What makes a better antibody against an Endozoicomonas metal-binding protein

The target, a metal-binding protein from Endozoicomonas montiporae or possibly one domain of it: MQDSIHGHNVLNLIREHNQPVNIDELLTAISQHFGTESRFHTCSAEGLSADQLVELFLAKGKLVLENEQIHFVGCRCKH

The starting antibody Fv: VH: QVQLQQSGAELMKPGASVKISCKATGYSFRFYTMAWVKQRPGHGLEWIGEIRSLSGITNYNEKFKGKATFTADTSSNTAYMQLSSLTSEDSAVYYCARLMEGELGMDYWGQGTTLTVSS VL: DIQMTQTTSSLSASLGDRVTISCRASQDIDNYLNWYQQKPDGTVKLLIYYASKLQSGVPSRFSGSGSGTDYSLTISNLEQEDIATYFCQQSYSYPWTFGGGTKLEIK

Co-folded model of the target and the binder:
Amino acid sequence: MQDSIHGHNVLNLIREHNQPVNIDELLTAISQHFGTESRFHTCSAEGLSADQLVELFLAKGKLVLENEQIHFVGCRCKH
Amino acid sequence: QVQLQQSGAELMKPGASVKISCKATGYSFRFYTMAWVKQRPGHGLEWIGEIRSLSGITNYNEKFKGKATFTADTSSNTAYMQLSSLTSEDSAVYYCARLMEGELGMDYWGQGTTLTVSS
Amino acid sequence: DIQMTQTTSSLSASLGDRVTISCRASQDIDNYLNWYQQKPDGTVKLLIYYASKLQSGVPSRFSGSGSGTDYSLTISNLEQEDIATYFCQQSYSYPWTFGGGTKLEIK
């Protein structure tokens, strides 16, 4: 039985950091904060690993990569 | 620097299948969606569909369902499109292109792969 | 499906000119409109995304404008390297669709 963590907690973690991170640093921070076996969900998806959650956030525009560094952008929803 | 290198030109017979590859370098392949686009001479551009590279989630233009099949291999940073049951209507240049974050547009394109289907 | 229309299929202009290429969507696409350049060798580049945002590395003489159903690409101070075909494309709803293209020639 696994507790599922809502993806906004990962966005909050990113916002709480004062310095830019790359994807590997972000995944390490997620693992350290939530645990290596954690699963994540959003309104549209369940059972995500940390890297699948990051893929989803980039696809939906909640995060962007610039010079290999993660930037929080917030929700950019399409119809 | 982002580069998408596609496999070379193909000459095929009707009824065959072909697999076009798109090797990505210069970015974190597994976190981006790859789109595929068809260009026939004089017919402009058609979006075939896309695949999220890590999760494998696909979205196909209904016109190409049953014709095109996408896969992605994160160990080789390569996306693939297979076209089945080839006809002369499949003769075209095919592009892979990376989606921007937010699915806004296609920011980097491969060089194109020419497919010729003739008897 | 959303139809994208570029009524001008080809356009001829002089070096240094300012040209405007039009694109119309069959419904409101809320600025989810992109412009691509295809060079004669087949090379494709994104120029403008989200109606008016300039892609990194694209010269500032390219600009995009419009809203709703009517959009434009403007090229100021036309250069020889701008010989290409220009396509609009909507990313508002699936399937994504392209305009028919506008071929730009330098006379």

The site spans a target helix carrying D51, E55, L58 and A59, a strand carrying V64 and L65, and nearby loops, including E68 and the tail from R76 to H79. At the start, the heavy chain covers the helix and strand, while the light chain meets the tail. Numbering is sequential along each chain, and antibody residues are marked heavy-chain or light-chain.

All structures and binding effects described here come from computation, and none has been measured. Each trial is compared with the parent sequence, the best design up to that point.

Trial 1. What does heavy-chain Y32→I do? Result: The predicted effect is negative. The tyrosine in CDR-H1 rests against target L65, and with isoleucine the antibody cannot be placed reliably. A branched aliphatic side chain may be a poor substitute for the ring against this strand.

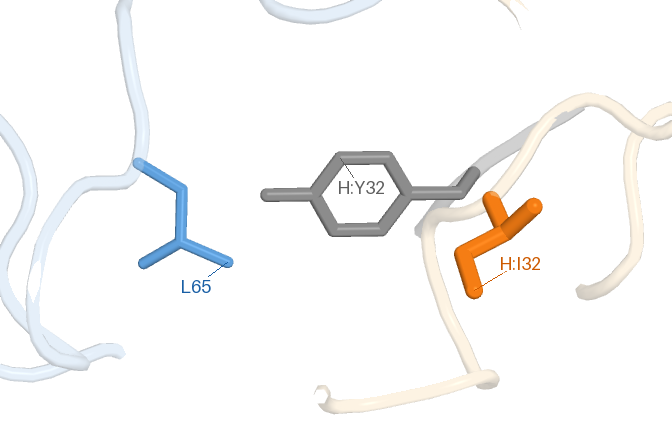
Heavy-chain Y32→I beside target L65, with the old side chain gray, the new one orange and target residues blue. The close-ups each come from a single predicted structure, whose polar contacts are dashed; the description keeps to bonds found in a majority of the models.

Trial 2. How do heavy-chain F31→M and R52→H fare together? Result: The pair is inferior by the score. In the parent sequence, the phenylalanine lies against target I23, D51, V54, E55 and L58, while the arginine in CDR-H2 touches E55. The variant has no dependable binding geometry, and either the lost ring or the shorter, mostly neutral histidine could be responsible.

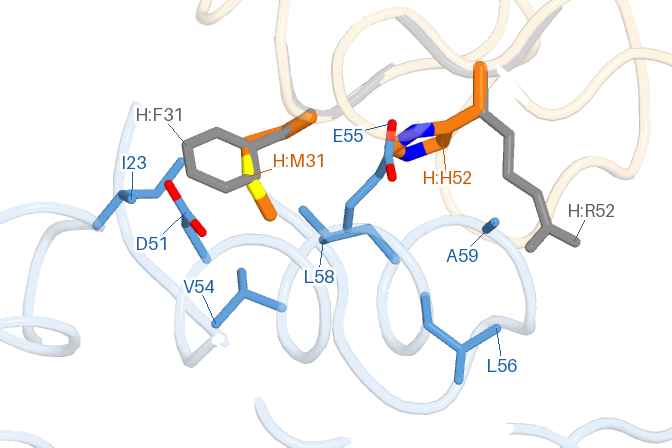
Heavy-chain F31→M and R52→H, overlaid on the parent pose, near target I23, V54, E55 and L58.

Trial 3. What follows from heavy-chain L104→A with light-chain Y32→N? Result: These replacements are predicted to destabilize the complex. The leucine in CDR-H3 has no consistent target contact, and the tyrosine in CDR-L1 only grazes target R76, C77 and K78. Such sparse contacts do not explain why the variant's placement becomes uncertain.

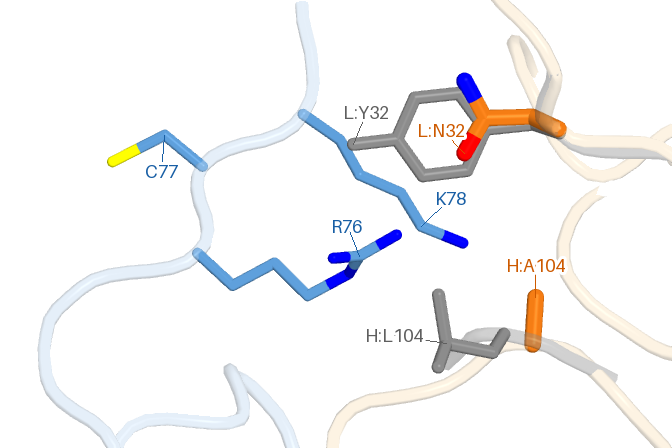
Light-chain Y32→N and heavy-chain L104→A, overlaid on the parent pose, with target R76, C77 and K78.

Trial 4. What happens with heavy-chain E101→T and light-chain Y92→D? Result: The predicted effect is positive, and both are carried forward. Threonine in CDR-H3 keeps the contact with target L58 but gives up the glutamate's contact with V64 and hydrogen bond to the L65 backbone. In CDR-L3, the tyrosine's contact with target H79 gives way to a hydrogen bond from the aspartate's backbone to K78. Heavy-chain R52 now reaches target A59, while heavy-chain E103 loses its backbone bond there. Removing a charge beside hydrophobic residues may help, as may adding an acid near the basic tail.

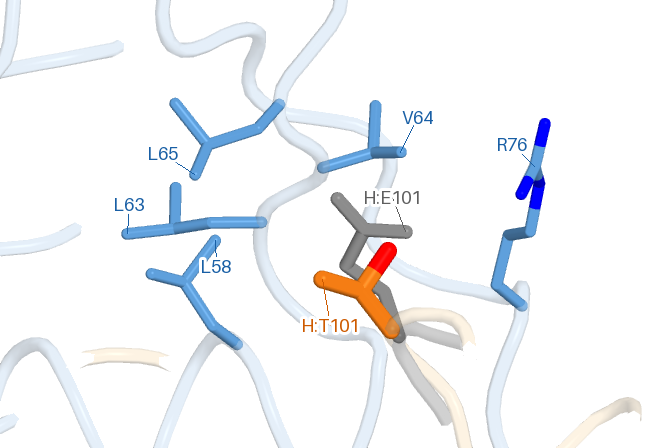
Heavy-chain E101→T with target L58, V64 and L65.

Trial 5. What is the effect of heavy-chain S55→A with light-chain W96→L? Result: The variant is superior by the score and becomes the parent sequence. Alanine only brushes target E55, to which the serine was hydrogen-bonded, and leucine drops the tryptophan's faint contact with target K78. Heavy-chain S53 also loses its bond to E55, but heavy-chain R52 forms a salt bridge with that glutamate and no longer sits close to the like-charged target K60. Heavy-chain T101 gains a hydrogen bond to the target L65 backbone, and heavy-chain E103 settles against K78. The better charge pairing plausibly outweighs the lost bonds, though neither replacement is tested alone.

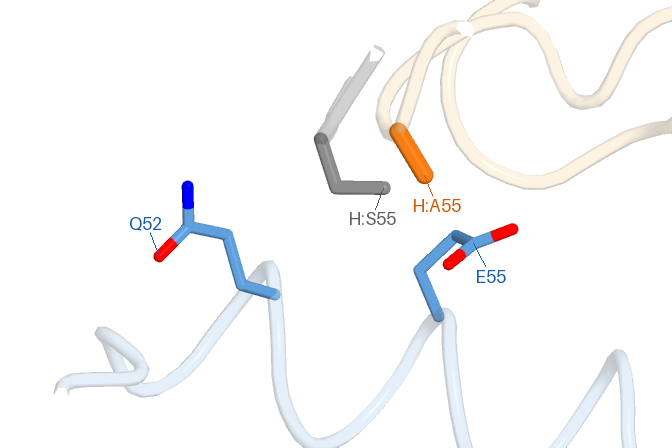
Heavy-chain S55→A beside target Q52 and E55.

Trial 6. How does heavy-chain Y32→S compare? Result: It is predicted to destabilize the complex. Serine loses the tyrosine's contact with target L65, and farther away heavy-chain E103 and light-chain S91 both let go of target K78. Taken with the isoleucine trial, this suggests that the ring helps seat the antibody as a whole.

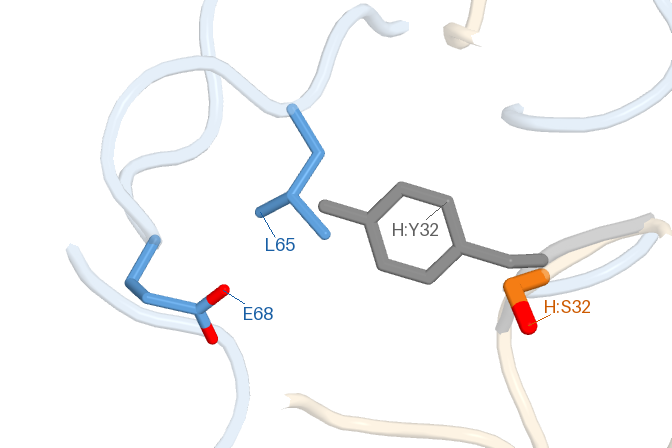
Heavy-chain Y32→S near target L65 and E68.

Trial 7. What comes of heavy-chain G102→F together with light-chain D30→S, N31→D and Y32→N? Result: The set is predicted to stabilize the complex, and all four are kept. Where the glycine in CDR-H3 just skims target L58, phenylalanine nestles against V64, V73, R76 and K78. Valines and the long carbon stems of basic side chains make suitable surroundings for a ring. Light-chain positions 30 and 31 have no lasting target contact before or after, and light-chain N32 touches K78 more lightly than the tyrosine does.

Elsewhere, the heavy-chain S28 backbone bonds to target E68, heavy-chain F31 reaches target L27, and heavy-chain Y32 bonds to the target L65 backbone, while light-chain S91 loses its bond to K78. The new ring is the likeliest source of the gain, but it is not isolated. Light-chain Y32→N also appears in trial 3, so that outcome does not rule it out in other combinations.

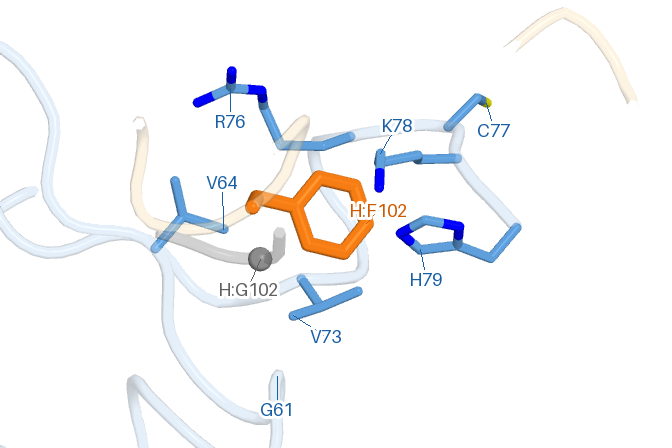
Heavy-chain G102→F among target V64, V73, R76 and K78.

Trial 8. What does heavy-chain S28→G do? Result: The predicted effect is strongly negative. This CDR-H1 serine hydrogen-bonds to target E68 through both backbone and side chain, and the glycine variant has no trustworthy placement. Losing the hydroxyl and loosening the loop could both contribute.

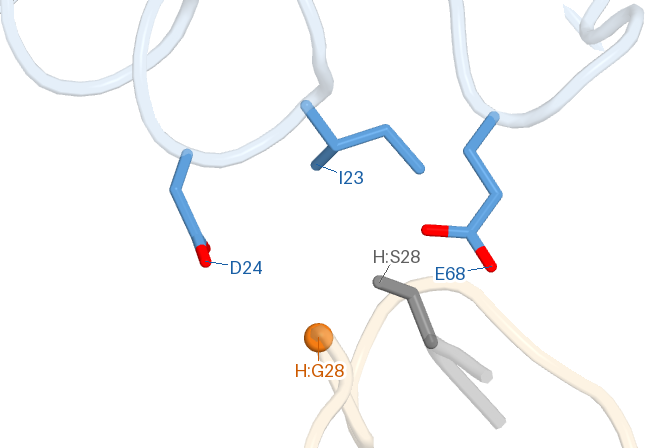
Heavy-chain S28→G with target I23, D24 and E68.

Trial 9. How do heavy-chain Y27→L, R52→D and A55→M fare with light-chain Y50→K? Result: The combination is far inferior by the score, and how it would sit on the target is unclear. In the parent sequence, heavy-chain Y27 and A55 lightly touch target E68 and E55, respectively. Heavy-chain R52 forms its salt bridge with E55, and light-chain Y50 lies along target K78. The aspartate would put an acid near E55 and the lysine a base near K78, so repulsion is a reasonable suspect, though the blame cannot be divided.

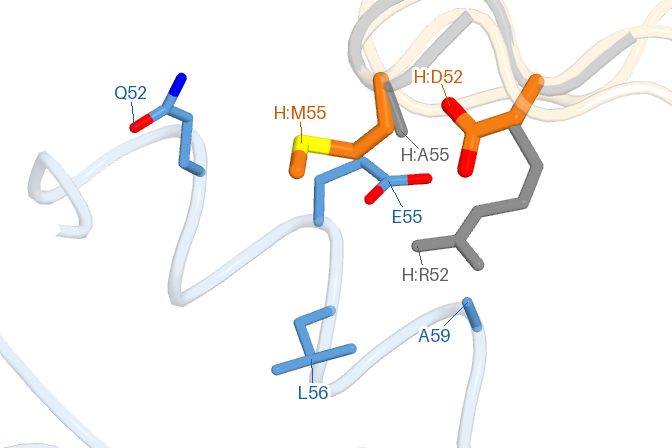
Heavy-chain R52→D and A55→M, overlaid on the parent pose, near target Q52, E55 and A59.

Trial 10. What happens with heavy-chain F31→V and T101→I? Result: They are predicted to destabilize the complex greatly, leaving no reliable model of the interface. Valine is probably too small to cover the phenylalanine's patch, which now includes target I23, L27, V54, L58 and L65. Isoleucine lacks the hydroxyl with which threonine bonds to the target L65 backbone. Either loss could matter.

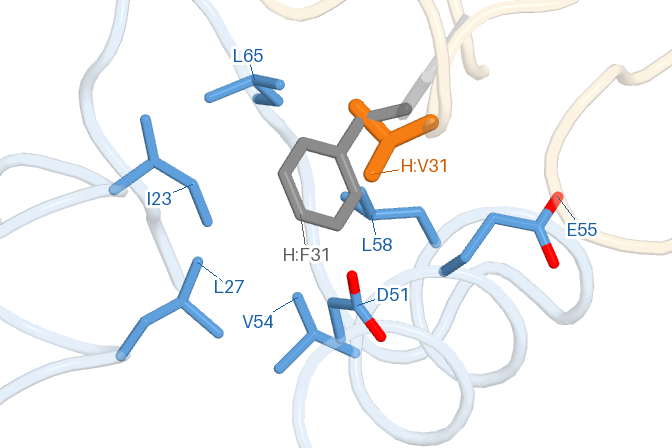
Heavy-chain F31→V, overlaid on the parent pose, among target I23, L27, V54, L58 and L65.

Trial 11. What is the effect of heavy-chain M100→Q? Result: Glutamine is superior by the score and joins the parent sequence. Neither residue makes persistent contact with the target, so the contacts do not explain the gain. An indirect effect on the shape of CDR-H3 is possible.

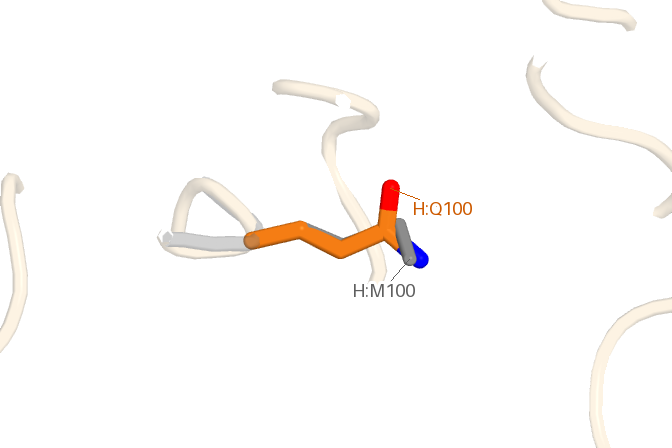
Heavy-chain M100→Q, with no target residue close enough to be drawn.

Trial 12. What follows from heavy-chain Y32→R, R52→K and F102→G with light-chain Y50→F? Result: The predicted effect is negative by a wide margin, and the binding geometry becomes uncertain. The heavy-chain replacements remove the ring against target L65, alter the salt-bridge partner of E55, and vacate the space beside V64 and V73. Light-chain Y50 by now bonds to the target K78 backbone, which needs a hydroxyl that phenylalanine lacks. With so much disturbed, no single cause can be picked out.

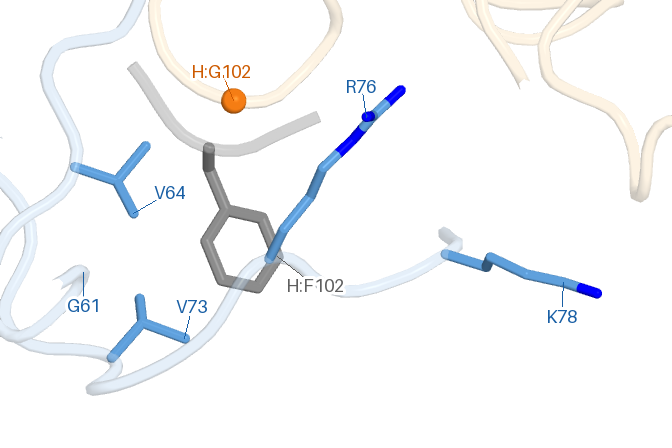
Heavy-chain F102→G with target V64, V73, R76 and K78.

Trial 13. How does heavy-chain E103→V compare? Result: Valine is much inferior by the score. The glutamate in the parent sequence forms a salt bridge with target R76, and without it the antibody finds no convincing position. This CDR-H3 site appears to need a charge that complements the basic tail.

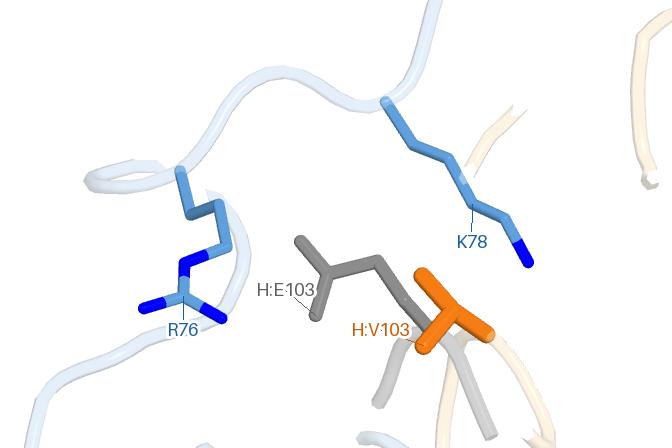
Heavy-chain E103→V, overlaid on the parent pose, beside target R76 and K78.

Trial 14. What does heavy-chain Y27→N do? Result: A large destabilization of the complex is predicted, with no well-defined placement. The tyrosine makes only glancing contact with target E68, which hardly accounts for this. Its ring may instead support CDR-H1, the loop that presents heavy-chain S28, F31 and Y32.

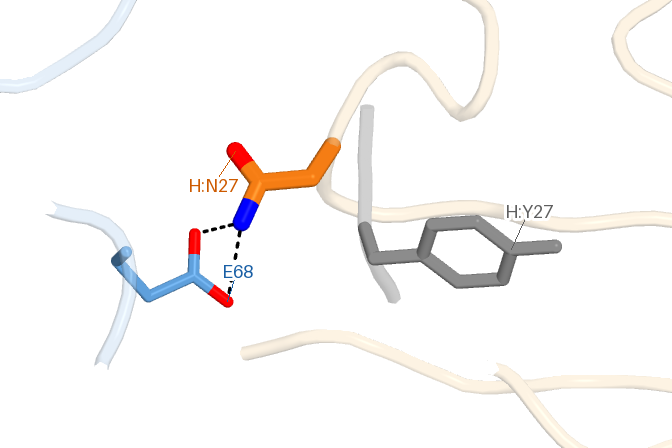
Heavy-chain Y27→N near target E68.

Trial 15. What comes of heavy-chain R52→H with light-chain N32→E? Result: The predicted effect is sharply negative, and the variant cannot be positioned with confidence. Histidine is unlikely to reproduce the arginine's salt bridge with target E55 or its reach to A59. The asparagine has only marginal contact with target K78, and any attraction between glutamate and that lysine is not enough to save the pair.

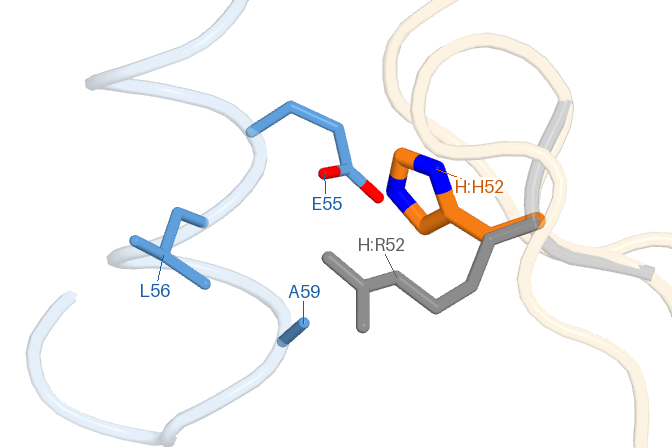
Heavy-chain R52→H, overlaid on the parent pose, with target E55, L56 and A59.

Trial 16. How do heavy-chain Y27→W and F102→M fare? Result: The pair is far inferior by the score, and its interface remains unresolved. Flexible methionine may fill the space among target V64, V73, R76 and K78 less well than phenylalanine. Tryptophan keeps a ring where the tyrosine brushes target E68, but could be too bulky for the loop. The two effects cannot be separated.

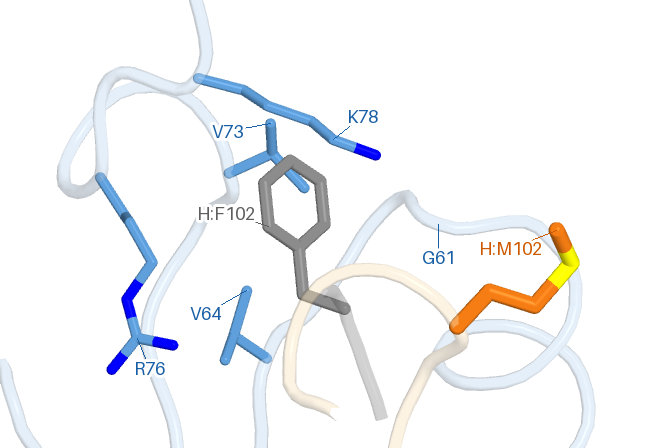
Heavy-chain F102→M, overlaid on the parent pose, among target V64, V73, R76 and K78.

The best design overall is the one from trial 11, which is far superior to the start by the score and has a confidently predicted interface. It carries heavy-chain S55→A, M100→Q, E101→T and G102→F, and light-chain D30→S, N31→D, Y32→N, Y92→D and W96→L.

Its sequence: VH: QVQLQQSGAELMKPGASVKISCKATGYSFRFYTMAWVKQRPGHGLEWIGEIRSLAGITNYNEKFKGKATFTADTSSNTAYMQLSSLTSEDSAVYYCARLQTFELGMDYWGQGTTLTVSS VL: DIQMTQTTSSLSASLGDRVTISCRASQDISDNLNWYQQKPDGTVKLLIYYASKLQSGVPSRFSGSGSGTDYSLTISNLEQEDIATYFCQQSDSYPLTFGGGTKLEIK

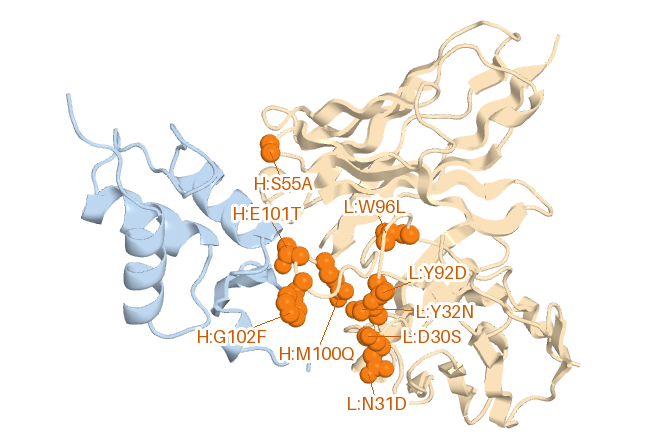
The whole final complex, with the target pale blue, the antibody pale orange and side chains that differ from the start as orange spheres.

What does this target want from a binder? The predictions favor an aromatic core supplied by the heavy chain: F31 on the hydrophobic patch around target I23, L27, V54 and L58, Y32 against target L65, and F102 between target V64, V73 and the tail. Heavy-chain L54 adds contact along the target helix.

Around this core they favor complementary charges, with heavy-chain R30 and R52 facing target D51 and E55, and heavy-chain E103 facing target R76. Hydroxyl groups complete the fit: heavy-chain S28 bonds to target E68, heavy-chain Y32 and T101 to the target L65 backbone, and light-chain Y50 to the target K78 backbone.

The clearest predicted warnings, from single replacements, are against removing the ring at heavy-chain 27 or 32, the serine at heavy-chain 28, or the acid at heavy-chain 103. Combined replacements also argue, less directly, against giving up heavy-chain F31, R52 or F102, and against placing like charges beside target E55 or K78.